User: The target is a PepSY domain-containing protein from Brevibacillus, possibly just one domain of it, and the binder is an antibody Fv.

Target: MAINYATEYVSKKYNLPIESLRTEEPTYNFSHGTYMTKVRNTKAQESYLINVKITSNGDMQRIEEYSKNPVRE

Starting Fv: VH: EVQLQQSGPELVKPGASVKISCKASGYSSPDYHDHWVKQSHGKSLEWVGYTVASLGLIGYNQKFKSKATLTLDNSSRTAYMELRSLTSEDSAVYYCVRLELDPDDKLTTYWGQGTTLTVSS VL: DIKMTQSPSSMYASLGERVTITCKASQGIYDNLSWFQQKPGKSPKTLIYRASNLYDGVPSRFSGSGSGQDYSLTISSLEYEDMGIYYCLQDFNGTATFGAGTKLELK

This is the structural model for those sequences.
């Protein structure tokens, strides 16, 4: 769930094709109560750190980018 | 409001296994995550892992992945941590911790009272 | 692995003093840092979450600050009830790491 939300978020925000994106396995962010994941733009060698807050029903409640600029690999 | 009640102290021999329980009582928001924390020698704290009951997710600190098994029994509102192949290094106080997540990003935490594990020959 | 270096390991302070405890991460952790207080024989309790947010019911003399790799907990005017052990926790890179703790004692 978090993978799909994060991938679509980056695709829409940066106008990037989904097929150019690779999303890493999410990790739980204890202090924020959110799932953090890295979405990689394989064409530009850039990465985006995405936080996803998901309700107990699996619905996306909030999604935001930690960095206002992509994190380079 | 939630109260977390852990099982009582354990004195065990090396090589054995132990299963520590953490029972929740009181009102609980459906948006919560449970965590396990190890405290060695009354000072050093280590995160063991977490469970998200509503999503069926379990995650481990890699250091504890071969040592601990986290399970849930939702019908009894009880979380379990099993520790196996015990050594004196596993002697510690173990805490369960519940985080309730407010949609407004307000965090509420509940700590169990702790379970003392002593592994001695 | 993200290492957390907490300083000092122990300190003495007088009532009314300003106290600062620091944690340094081995890499940037994007404000994924919490502060906890533990009294003898008690479970830890949360003071600060997300680097600078005061947990409900925690006195306003406590504050958190910092960014990147460097974070601080400050007690603006020490009170007797503030004695205990303080821990930081990072939870950024798929794991969580506590600092080693700071024992705060009355001078």
């Amino acid at each position: 769930m978090a993978i799909n939300y994060a991938t679509e978020y980056v695709s829409k925000k940066y106008n990037l094709p989904i097929e150019s994106l690779r999303t890493e396995e999410p990790t739980y962010n204890f202090s924020h109560g959110t799932y953090m994941t890295k979405v990689r733009n394989t064409k530009a060698q850039e990465s985006y750190l995405i936080n996803v807050k998901i309700t107990s029903n699996g619905d996306m409640q909030r999604i935001e980018e930690y960095s206002k600029n992509p994190v380079r690999e | 409001e939630v109260q977390l009640q852990q099982s009582g102290p354990e004195l065990v021999k090396p090589g054995a296994s132990v299963k520590i329980s953490c029972k929740a009582s009181g009102y609980s928001s459906p948006d919560y995550h449970d965590h396990w924390v190890k405290q060695s020698h009354g000072k050093s704290l280590e995160w063991v892992g977490y469970t998200v009951a509503s999503l069926g997710l379990i995650g481990y600190n890699q250091k504890f992945k071969s040592k601990a098994t986290l399970t849930l029994d939702n019908s009894s509102r009880t979380a379990y941590m099993e520790l196996r192949s015990l050594t004196s290094e596993d002697s510690a106080v173990y805490y369960c911790v519940r985080l309730e997540l407010d949609p407004d990003d307000k965090l509420t935490t509940y700590w169990g009272q702790g379970t003392t594990l002593t592994v001695s020959s | 692995d993200i290492k957390m270096t907490q300083s000092p390991s122990s300190m003495y302070a007088s009532l009314g003093e300003r106290v600062t405890i620091t944690c340094k991460a081995s890499q940037g952790i994007y404000d994924n840092l919490s502060w906890f207080q533990q009294k003898p024989g008690k479970s830890p309790k949360t003071l600060i979450y997300r680097a600078s947010n005061l947990y409900d019911g925690v006195p306003s003399r406590f504050s958190g600050s910092g960014s990147g790799q460097d974070y601080s907990l400050t007690i603006s005017s020490l009170e007797y009830e503030d004695m205990g052990i303080y821990y930081c926790l990072q939870d950024f890179n798929g794991t969580a790491t506590f600092g080693a703790g700071t024992k705060l004692e009355l001078k």

Where does it bind?

Expert: The site centers on the target's Y28 to G33, flanked by M36, L49, K53, S56, R62 and Y66. Antibody residues carry VH or VL, unlabelled residues are the target's, and numbering is sequential along each chain. The structures are models, so every effect on binding is a prediction, not a measurement.

User: What does VL G94W do?

Expert: It underperforms in silico. The CDR-L3 glycine only grazes T27, and the tryptophan mutant has no reliable pose, so contacts cannot explain the drop.

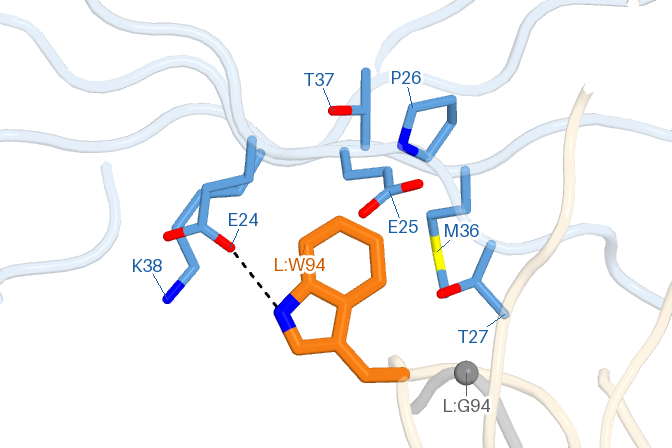
VL G94W near T27 and M36, with the old side chain gray, the new one orange and target residues blue. Only one of the repeated predictions is pictured each time, with dashes for its possible hydrogen bonds; some don't hold up in repeat predictions, and the text doesn't count them.

User: And VH D31Y?

Expert: Predicted binding is weaker. This CDR-H1 aspartate hydrogen-bonds to S56, including its backbone. The mutant's placement is uncertain, but a bulky ring may be a poor substitute for that compact acceptor.

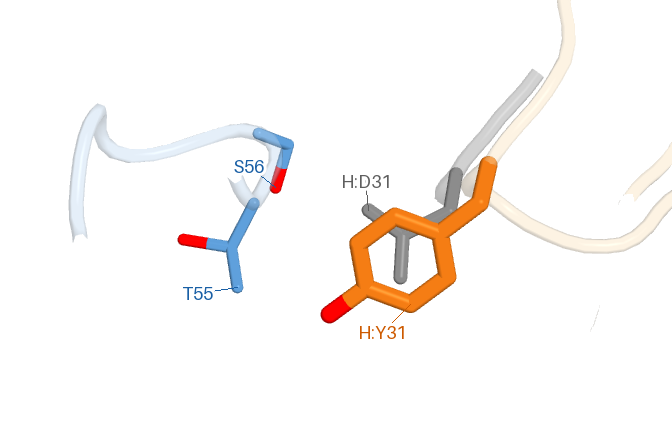
VH D31Y beside T55 and S56.

User: What about VH P30D with VH P103E?

Expert: The mutant ranks about level, so the parent sequence stays. VH P30 in CDR-H1 skims S56, while the aspartate finds no lasting partner. In CDR-H3, a faint touch on Q61 becomes one on R62. The pose shifts, and VH D31 and VH S54 lose their hydrogen bonds to S56, which suggests those bonds are dispensable.

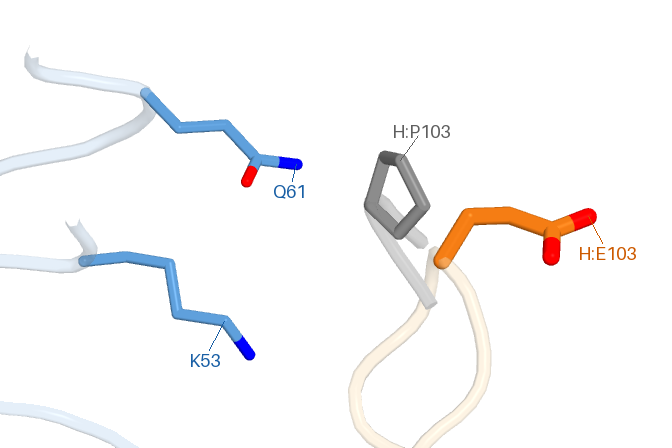
VH P103E with K53 and Q61.

User: How does VL F92V fare?

Expert: Predicted binding is essentially unchanged, and it is not kept. The CDR-L3 phenylalanine rests on M36 and L49, whereas the shorter valine reaches only M36. New packing of VL F36 against F30 may compensate.

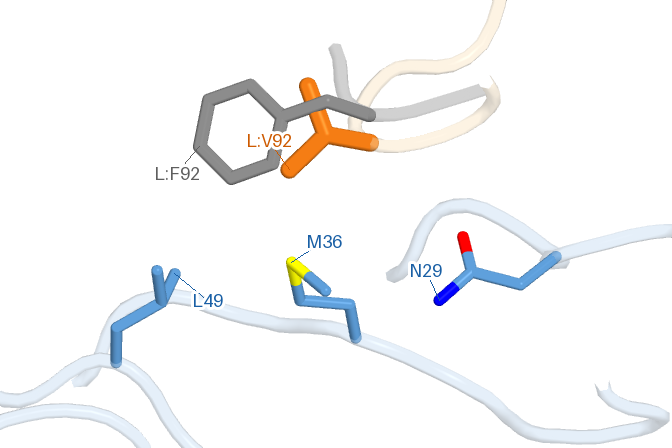
VL F92V with N29, M36 and L49.

User: Take VH Y32H with VH L101F.

Expert: They roughly tie with the parent sequence, which stands. Neither residue at VH 32 engages the target steadily. In CDR-H3, the leucine lies against G33 and the phenylalanine also covers H32, but lost hydrogen bonds from VH D31 and VH S54 to S56 may offset that.

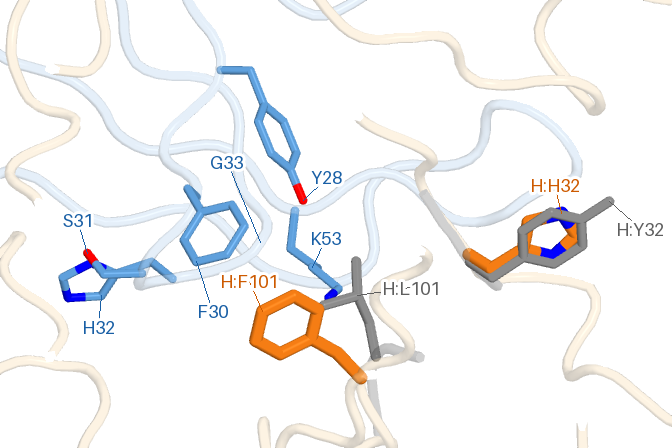
VH Y32H and VH L101F around F30, H32 and G33.

User: What happens with VH D105S and VL G94Y?

Expert: This mutant outperforms in silico and becomes the parent sequence. The CDR-H3 serine trades salt bridges with K53 and R62 for a hydrogen bond to R62. The tyrosine lies against T27 and Y28 and pairs backbones with Y28, reaching a strand that glycine hardly touched.

The pose shifts too: VH D31 leaves S56 for a salt bridge with K53, VH H35 leaves Y28, and VH H33 and VH Y50 gain F30. The strand pairing plausibly helps, though neither mutation can be credited alone.

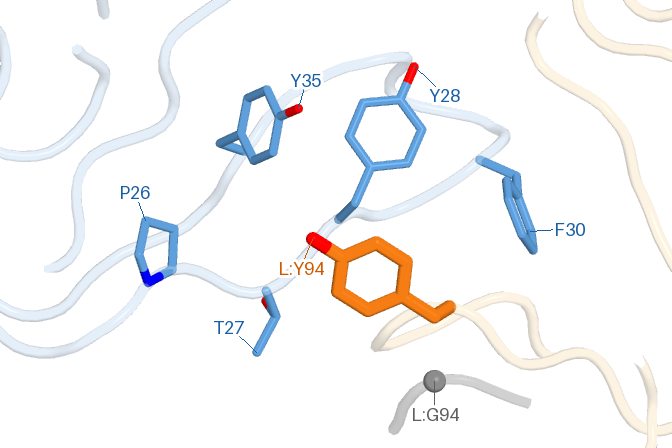
VL G94Y near T27 and Y28, with the earlier binder superimposed on the new pose.

User: And VL F92P with VL N93S?

Expert: It ranks far lower. In the parent sequence, VL F92 now presses on T27 and N29, while VL N93 contacts T27 and hydrogen-bonds through its backbone to Y28 and N29. No dependable pose emerges for the mutant; proline may distort this stretch of CDR-L3.

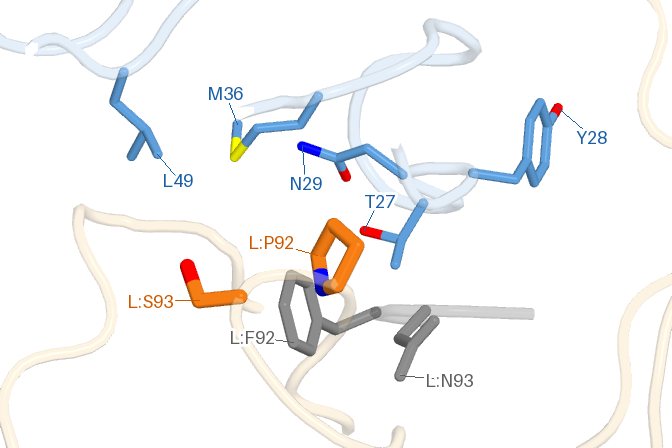
VL F92P and VL N93S alongside T27, Y28 and N29.

User: What about VL S34I with VL F92H?

Expert: The pair is far inferior by the score. VL S34 in CDR-L1 just brushes S31, and VL F92 covers T27 and N29. Crowding by isoleucine or histidine's polarity could be responsible, but the mutant's pose is too uncertain to tell.

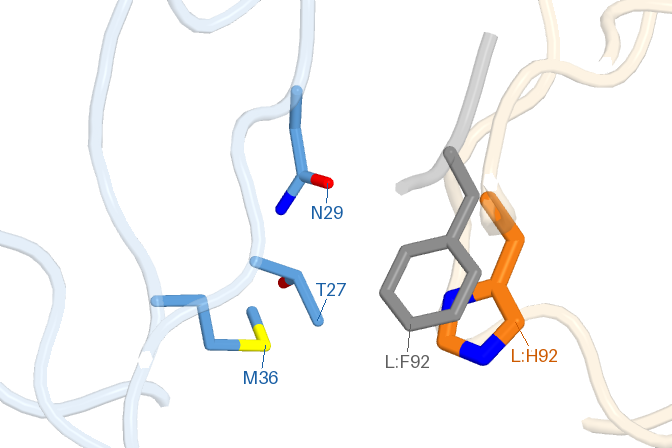
VL F92H near T27, N29 and M36, with the mutant overlaid on the parent pose.

User: How about VH L101F with VH S105G?

Expert: Predicted binding is stronger, and both enter the parent sequence. The leucine only skims F30 through G33 and K53, whereas phenylalanine settles against S31, H32 and G33. Glycine gives up serine's hydrogen bond to R62. The broad ring probably fits this small helix better, but VH L101F was part of a tie earlier, so the pose or the glycine may matter.

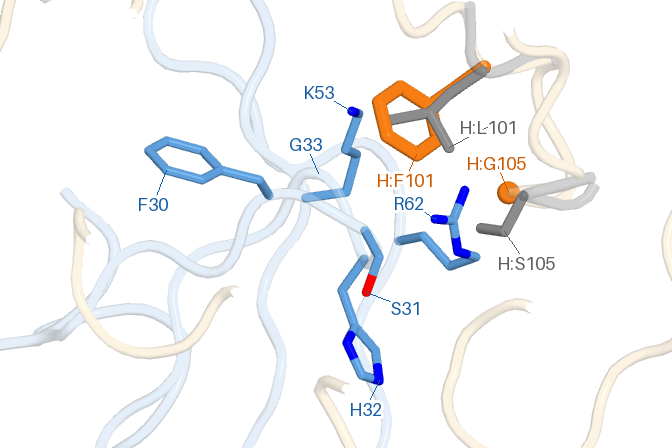
VH L101F and VH S105G with S31, H32, G33 and R62.

User: What do VH H33R and VL N32R do?

Expert: They underperform badly in silico. VH H33 in CDR-H1 contacts Y28 and F30 and hydrogen-bonds to the F30 backbone. VL N32 in CDR-L1 sits against N29 and hydrogen-bonds to H32. The mutant lacks a credible pose, perhaps because long, charged side chains overfill these spots.

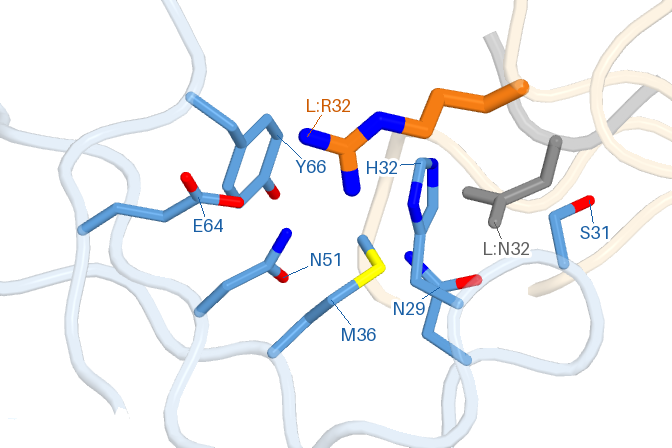
VL N32R near N29, H32 and Y66.

User: And VH H35F with VL Y30I?

Expert: This one ranks lower. VH H35 in CDR-H1 touches F30, but phenylalanine holds no steady contact. VL Y30 in CDR-L1 spans M36, L49 and Y66, while isoleucine keeps only M36. VH W47 also loses F30 and VL F92 loses N29, and the reduced packing likely outweighs VH V52 reaching Y28.

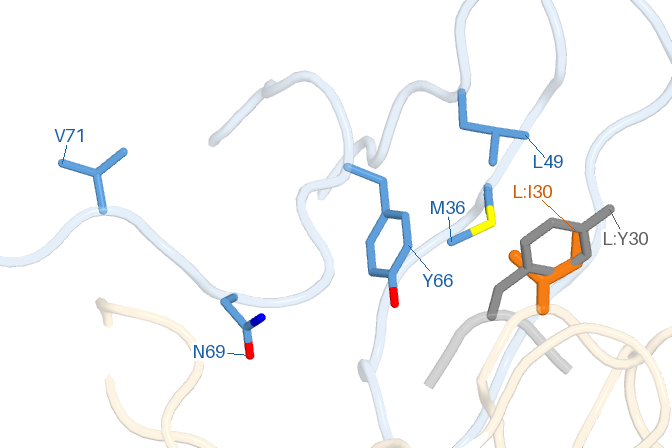
VL Y30I facing M36, L49 and Y66.

User: What about VH H35G with VL D31T?

Expert: Predicted binding is much weaker. Glycine abandons histidine's contact with F30. The CDR-L1 threonine keeps aspartate's hydrogen bond to Y66 but loses the packing there and, being neutral, the K68 salt bridge. VL D91 also loses its backbone pairing with F30, and VL F92 leaves T27 and N29. New contacts from VH V52 to Y28 and VL N32 to N29 apparently cannot compensate.

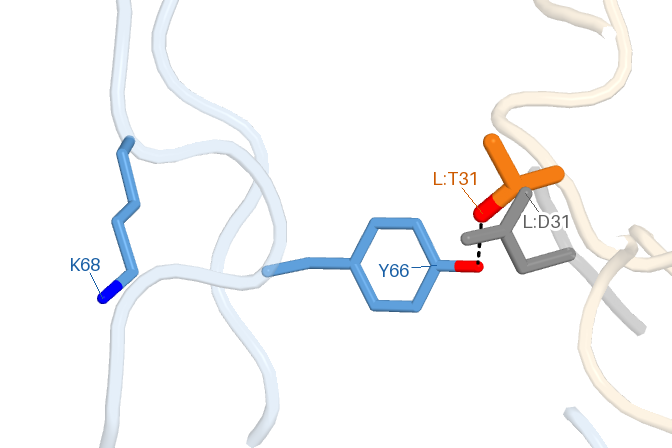
VL D31T beside Y66 and K68.

User: How do VL N93K and VL Y94V fare?

Expert: By the score, they are far inferior. Both original residues lie against T27 and pair backbones with Y28. The mutant cannot be placed reliably; these side chains may matter for holding the loop along the strand.

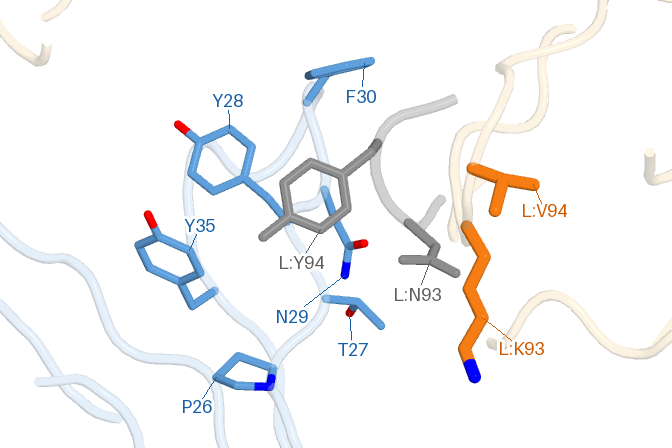
VL N93K and VL Y94V near T27 and Y28, with the mutant overlaid on the parent pose.

User: And VL Y55E with VL Y94N?

Expert: The mutant underperforms in silico. VL 55 in CDR-L2 has no stable target contact either way. Asparagine retains tyrosine's backbone bond with Y28 but not its packing on T27 and Y28. VL F92 also loses T27, and VL N93 its bond with Y28, suggesting the ring helps seat its neighbors.

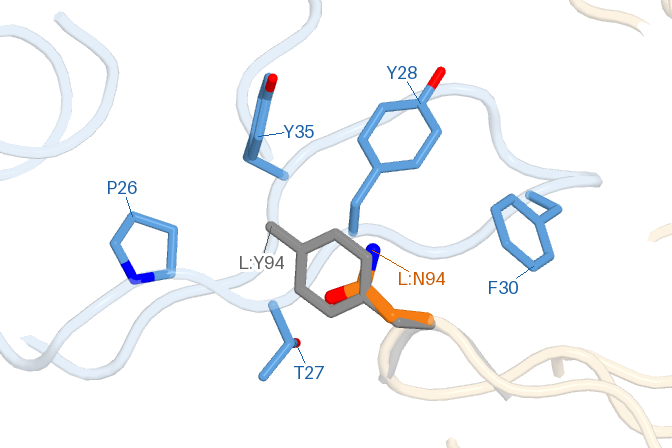
VL Y94N next to T27 and Y28.

User: What does VH H33Q do?

Expert: It ranks higher and joins the parent sequence. Glutamine preserves histidine's packing and backbone hydrogen bond at F30, and replaces packing on Y28 with a hydrogen bond. In CDR-H2, VH L55 gains I54 and VH L57 gains Y28. A flexible, neutral amide seems well suited to bridging Y28 and F30.

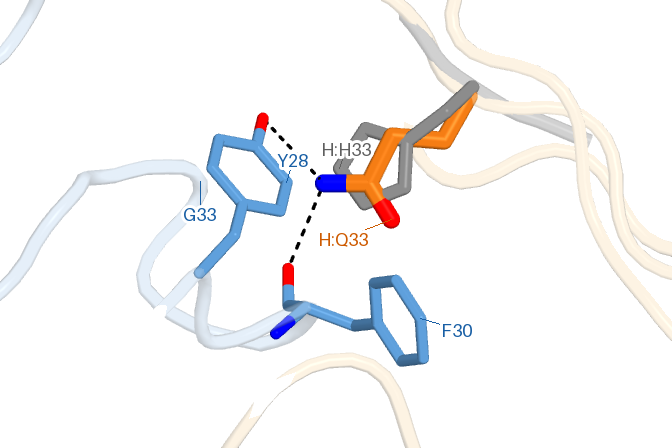
VH H33Q with Y28, F30 and G33.

User: What about VH L99P with VL Y94F?

Expert: Predicted binding is far weaker. VH L99 in CDR-H3 rests against F30, and VL Y94 against T27 and Y28. The mutant has no trustworthy pose. Proline may bend CDR-H3, or the tyrosine hydroxyl may matter; the pair cannot separate these.

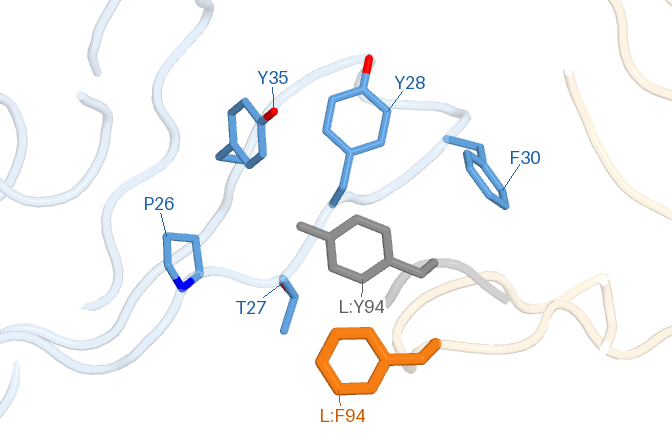
VL Y94F near T27 and Y28, with the mutant overlaid on the parent pose.

User: Which design comes out best?

Expert: The one carrying VH H33Q, VH L101F, VH D105G and VL G94Y. It ranks far above the start, with a moderately confident modeled interface.

Final Fv: VH: EVQLQQSGPELVKPGASVKISCKASGYSSPDYQDHWVKQSHGKSLEWVGYTVASLGLIGYNQKFKSKATLTLDNSSRTAYMELRSLTSEDSAVYYCVRLEFDPDGKLTTYWGQGTTLTVSS VL: DIKMTQSPSSMYASLGERVTITCKASQGIYDNLSWFQQKPGKSPKTLIYRASNLYDGVPSRFSGSGSGQDYSLTISSLEYEDMGIYYCLQDFNYTATFGAGTKLELK

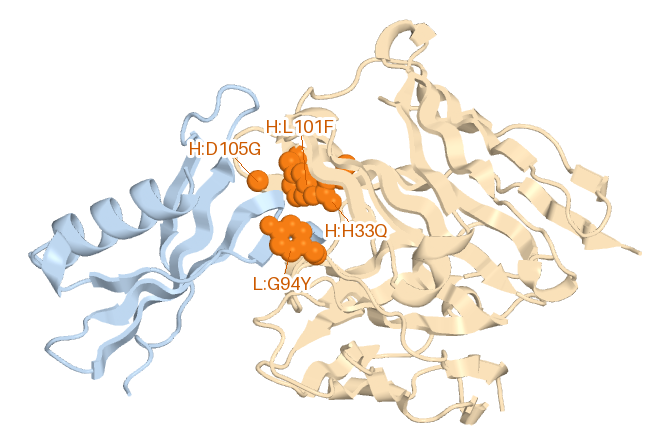
The final complex, with the target pale blue, the binder pale orange and side chains that differ from the start as orange spheres.

User: What does this target want from a binder?

Expert: The predictions favor enclosing F30 with VH H35, VH W47, VH Y50, VH L99 and VL A96, while a neutral amide at VH 33 hydrogen-bonds to Y28 and the F30 backbone. They also favor VL 91 to 94 running along T27 to S31 with backbone hydrogen bonds, with aspartate at VL 91 and tyrosine at VL 94.

Around that core, the best model places aromatic rings at VH 101 over S31 to G33 and at VL 30 over M36, L49 and Y66. Acids at VH 31 and VL 31 meet K53 and K68, while VH 105 needs no charge.

The predictions disfavor tryptophan at VL 94 and tyrosine at VH 31, though each was tried only on the starting sequence. Prolines at VL 92 or VH 99, arginines at VH 33 and VL 32, and replacing VH H35 or VL Y94 also look best avoided, with the caution that this evidence comes from paired mutations.